Mutations in a nanobody designed against 4-hydroxybenzoyl-CoA thioesterase

The target is 4-hydroxybenzoyl-CoA thioesterase from Planctomycetota.

Target sequence: MSCTFKTTRRVEFHETDMAGIVHFANFYKYMEQAEHEYFRSLGLTIVDKQADGSIIGWPRVSAQCSFESPAYYGDLLEIRLNIERIGVKSLTMEYDLWRGKTKIARGRMKTVCCQFTHGSPMQSIAIPEWMLLKFEASMDQAE

Starting nanobody, numbered sequentially along the chain: EVQLVESGGGVVQPGGSLRLSCVASRIDFSAISMAWYRQTPGNQRDWLATIGPLGGSLYADSVKGRFTVSRDNAKNTVYLQMNSLRPEDTALYYCRDMKYKYWGQGTLVTVSS

All structures here are computed, and each outcome is a prediction of how binding changes rather than a measurement.

The first candidate carries R96S in CDR3, and its predicted binding is reduced relative to the starting design, which serves as the reference. R96 forms a salt bridge with D140 in the target's C-terminal loop, whereas the short, neutral serine makes no lasting contact. The nanobody's K101 pairs with D140 instead, but apparently does not make up for the arginine. R96 is retained.

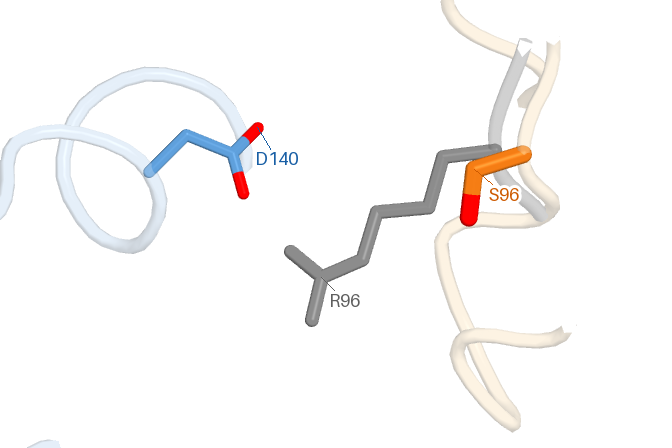
R96S beside target D140, with the old side chain in gray, the new one in orange and target residues in blue. Throughout, dashed lines are the polar contacts of just the one model drawn; the discussion ignores those that don't recur across predictions.

Combining S33T in CDR1 with T50D+G55S in CDR2 is predicted to weaken binding greatly. In the reference, S33 hydrogen bonds to target E136, T50 rests against target L133, and G55 only grazes target E129, all on one helix. The candidate cannot be placed reliably on the target, so its contacts are unknown. An aspartate may be poorly suited to lie against a leucine on an acidic helix, but this candidate cannot separate the effects of its mutations. None is kept.

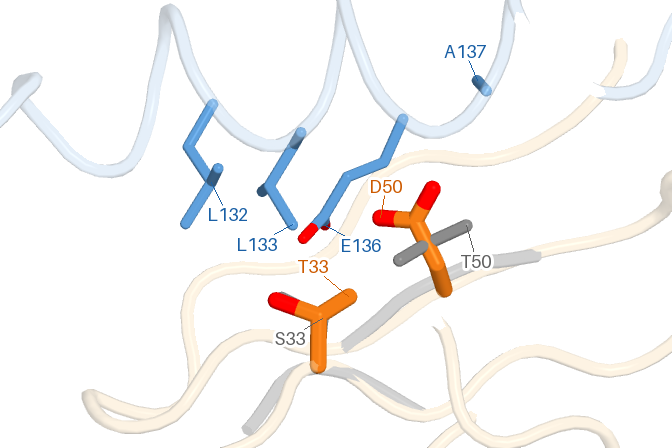
S33T and T50D overlaid on the reference pose, with target L132, L133, E136 and A137.

With S33N+L54Y+G56E, predicted binding is much weaker. The mutations alter the CDR1 serine that bonds to target E136, along with CDR2 residues L54 and G56, whose backbones hydrogen bond to target E129. L54 also lies against that glutamate. No dependable model of the complex emerges. G56E could place a negative charge near E129 and restrict the loop's backbone, although the asparagine or the bulky tyrosine might also be responsible. The starting design remains the reference.

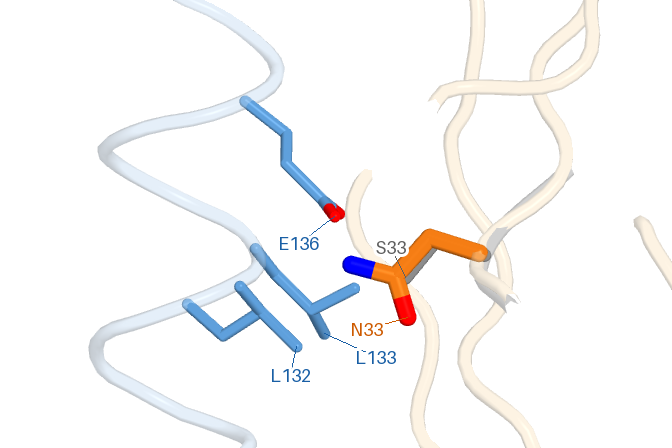
S33N overlaid on the reference pose, near target L132, L133 and E136.

The candidate D28I+T50S+L54M is predicted to bind more tightly. Position 28 in CDR1 has no persistent target contact as either aspartate or isoleucine. In CDR2, T50S removes a methyl group and leaves only a glancing contact with target L133, while M54 preserves both the backbone hydrogen bond and the packing that leucine had with target E129. The contacts do not explain the gain. A flexible methionine may fit better along the glutamate, or removing a negative charge may help against an acidic site, but no mutation can be credited individually. All three enter the new reference.

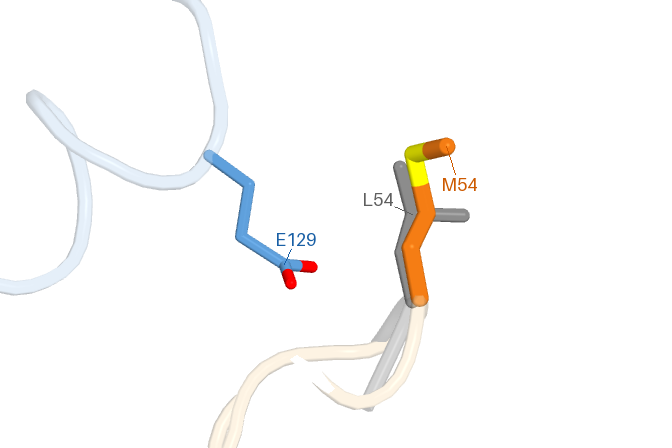
L54M next to target E129.

I51F, in CDR2, improves predicted binding. Isoleucine and phenylalanine alike make only marginal contact with target L133, and the differences appear in the nanobody's framework. Q44 gains a hydrogen bond to the backbone of target Q141, and the backbones of R45 and W47 also bond to Q141, while Y37 loses its hydrogen bond to target D140. The larger ring may act indirectly, adjusting the nanobody's own packing so that the framework meets the target's tail more favorably. F51 is carried forward.

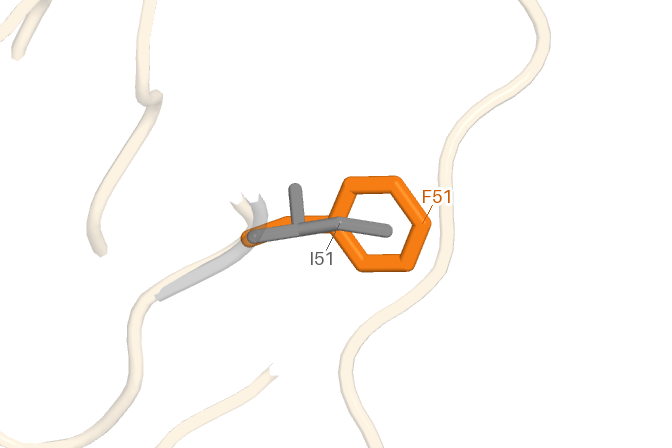
I51F, with no target residue close enough to be drawn.

When G55S is introduced alone, predicted binding is sharply reduced. In the current reference, this CDR2 glycine joins M54 and G56 in hydrogen bonding to target E129 through the backbone. The serine candidate has no trustworthy placement on the target. Glycine can adopt backbone angles that other residues disfavor and allows a close approach to the helix, and either property could matter here. The result suggests that G55S contributed to the earlier loss with S33T+T50D+G55S. Glycine is retained.

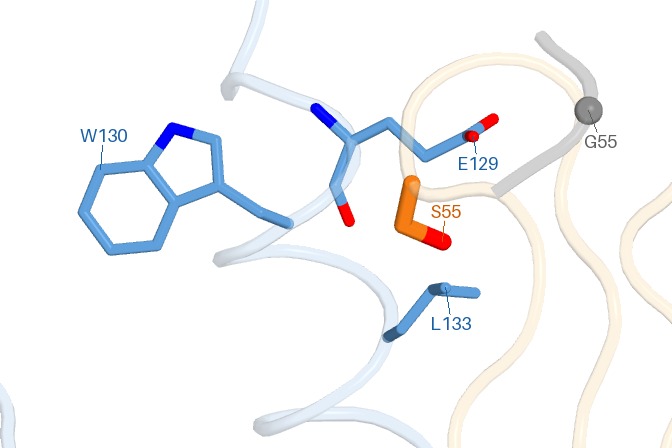
G55S overlaid on the reference pose, with target E129, W130 and L133.

G52V, also in CDR2, is predicted to make binding far weaker. G52 touches target E129 and L133 only lightly, yet with valine there the binding arrangement becomes uncertain. A branched side chain may crowd the helix or distort the turn that reaches E129. Light contact therefore need not mean that there is room to fill. The reference stays as it is.

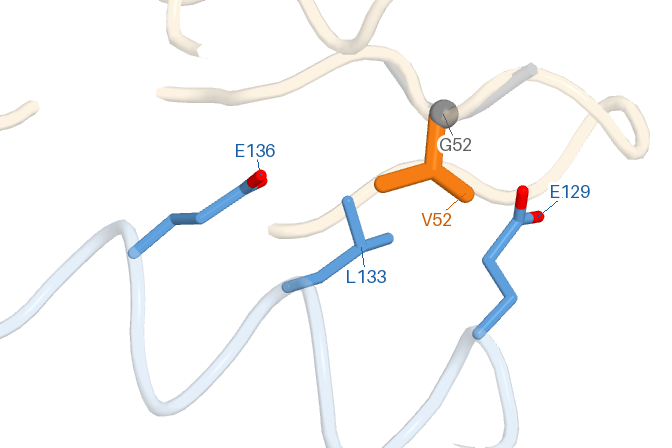
G52V overlaid on the reference pose, near target E129, L133 and E136.

For S33T on its own, predicted binding is essentially unchanged. Threonine keeps a hydroxyl at this CDR1 position and preserves the hydrogen bond to target E136, while adding packing against target L133 and E136. The extra methyl group is evidently accommodated but brings no clear benefit. Its tolerance here makes it an unlikely cause of the loss with S33T+T50D+G55S. The reference keeps serine.

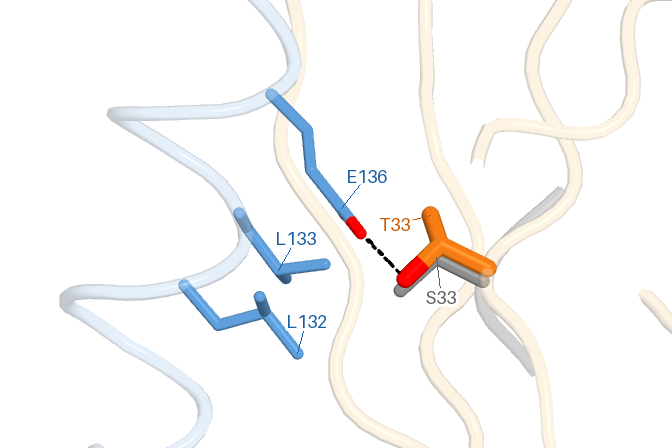
S33T with target L132, L133 and E136.

L58Y likewise leaves predicted binding about the same. This CDR2 leucine lies against target L133 and K134. Tyrosine maintains those contacts and extends to A137, a turn further along the helix. The patch appears to accept either an aliphatic side chain or a single ring, though the wider contact yields no evident advantage. L58 stays.

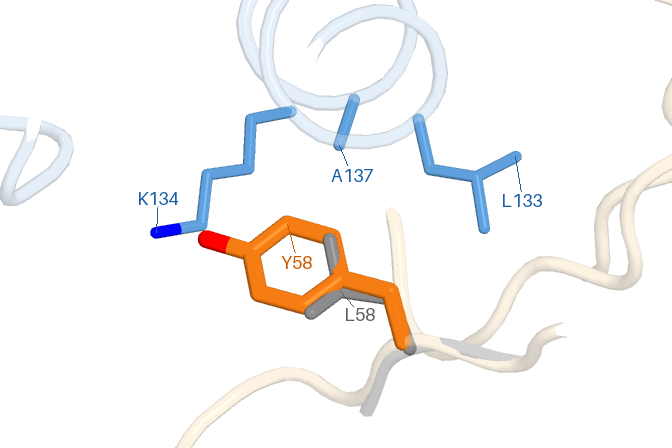
L58Y against target L133, K134 and A137.

The G55D candidate is predicted to bind much more weakly. It replaces the CDR2 glycine whose backbone bonds to target E129, and no reliable complex is obtained. Repulsion between aspartate and glutamate could add to the penalty, but neutral serine also causes a large loss, so the loss of glycine is the simpler explanation. The mutation is discarded.

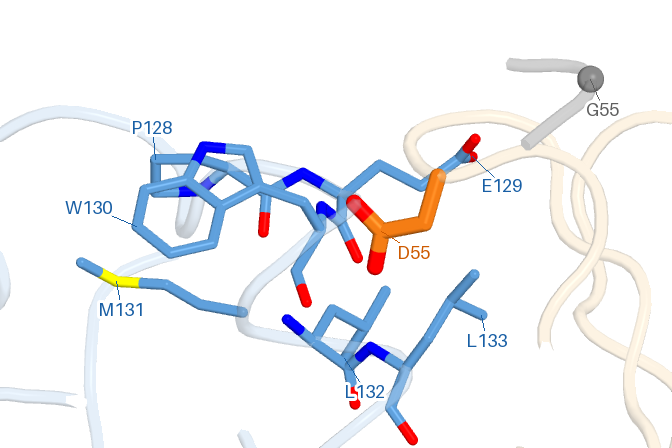
G55D overlaid on the reference pose, beside target residues P128 to L133.

Together, S33R in CDR1 and P53L+L58F in CDR2 greatly reduce predicted binding. The nanobody adopts a different pose, in which R33 forms salt bridges with target E136 and D140 in place of the serine's hydrogen bond to E136. P53 only brushes target E129 in the reference, whereas L53 lies against target I86, L132 and E136 and bonds to E136 through its backbone. F58 keeps the contact with target L133 but exchanges K134 for E136 and A137. These interactions look attractive individually, but they belong to an arrangement that is less favorable overall. The long arginine or the loss of the loop-stiffening proline could drive the change, though neither is tested alone. All three mutations are dropped.

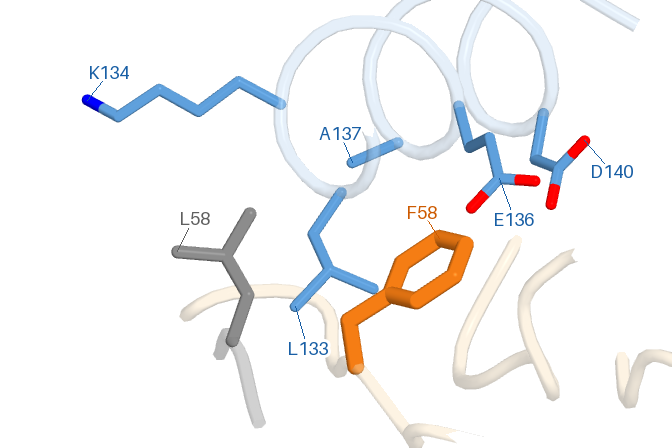
L58F with target L133, K134, E136, A137 and D140.

Predicted binding is stronger with K101L in CDR3. Both lysine and leucine pack against target M139, so the partner is the same and the chemistry differs. A compact nonpolar side chain plausibly suits methionine better than one ending in a charge that prefers water. The lysine pairs with target D140 in the R96S candidate, but with R96 present that role is already filled. L101 becomes part of the reference.

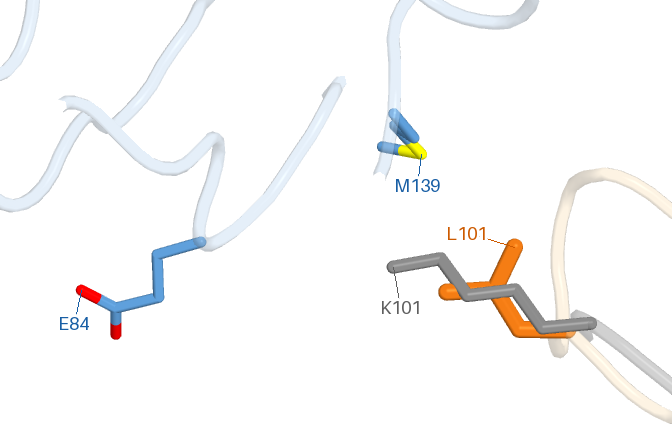
K101L with target E84 and M139.

S33M is predicted to weaken binding severely. It removes the CDR1 hydroxyl that bonds to target E136 and substitutes a longer, nonpolar side chain, leaving the nanobody without a well-defined position on the target. Given that threonine is tolerated, this site seems to need a small hydrogen bond donor. The losses in candidates containing N33 or R33 fit that reading, although they involve other mutations. S33 is retained.

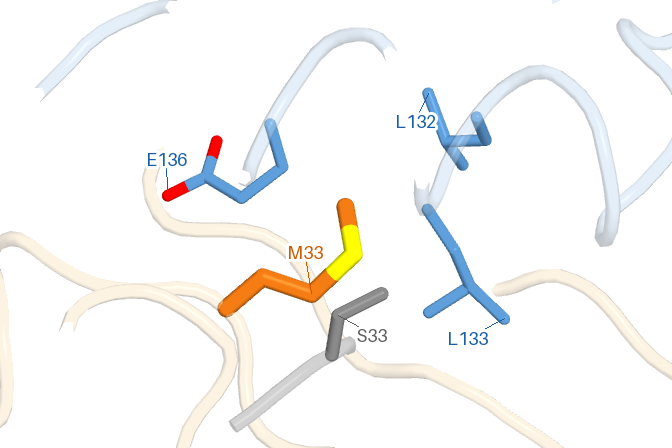
S33M near target L132, L133 and E136.

With G55L in CDR2, predicted binding is again much weaker. Leucine replaces the glycine that bonds to target E129, and the modelled complex is too uncertain to assign contacts. Small polar, acidic and hydrophobic replacements all produce large losses here, which points to a need for glycine's backbone freedom or its lack of a side chain. The reference is unchanged.

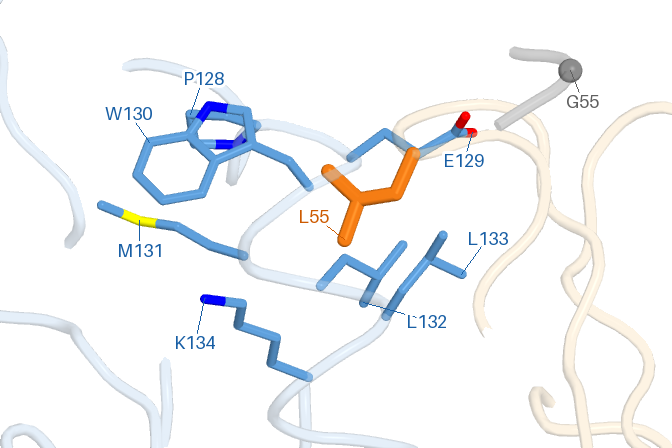
G55L overlaid on the reference pose, beside target residues P128 to K134.

The L58W candidate is predicted to bind far more weakly. The pose shifts, and this CDR2 position gives up leucine's packing against target L133 and K134 for faint contact with K134 and A137. Because tyrosine is tolerated, aromatic character is unlikely to be the problem. More probably, the wider indole does not fit against the helix in the reference arrangement. Leucine is kept.

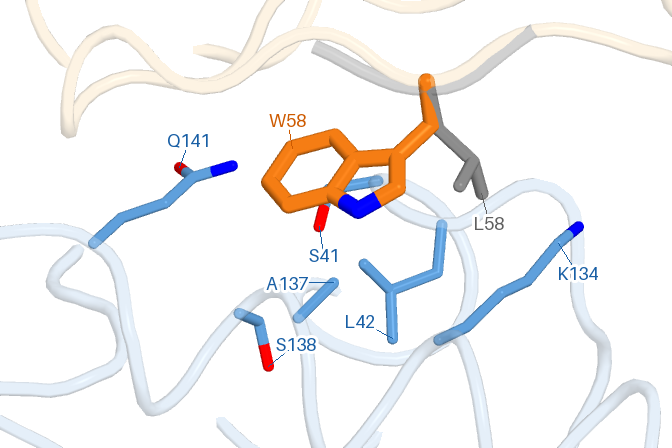
L58W with the reference nanobody overlaid on the new pose, showing target S41, L42, K134, A137, S138 and Q141.

The best design overall carries D28I+T50S+I51F+L54M+K101L. It is predicted to bind much more tightly than the starting nanobody, and its interface is modelled with confidence.

Final nanobody sequence: EVQLVESGGGVVQPGGSLRLSCVASRIIFSAISMAWYRQTPGNQRDWLASFGPMGGSLYADSVKGRFTVSRDNAKNTVYLQMNSLRPEDTALYYCRDMKYLYWGQGTLVTVSS

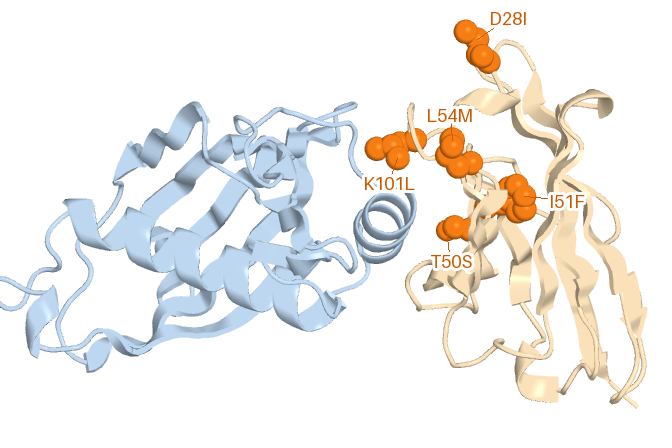
The final complex, with the target in pale blue, the nanobody in pale orange and side chains that differ from the start as orange spheres.

The predictions favor a binder that follows the target's helix from E129 to A137 and continues along its C-terminal tail. Target E129 is held by the backbone of nanobody residues 54 to 56, and the nonpolar M54 also packs against it. Glycine is favored at nanobody positions 52 and 55, and G56, changed only in combination, is prudently left in place. Target E136 is best met by serine or threonine at position 33, with nanobody M98 packed alongside, and target L133 and K134 by leucine or tyrosine at position 58.

Along the tail, the predictions favor arginine at nanobody position 96 for target D140 and leucine at 101 for target M139. Framework residues Q44, R45 and W47 hydrogen bond to target Q141, apparently helped by phenylalanine at 51, and W47 also covers target A137. I28, S50 and M54 are supported only as a group. The changes to avoid in the nanobody are any replacement of G55, valine at 52, long side chains at 33, tryptophan at 58 and loss of the R96 salt bridge.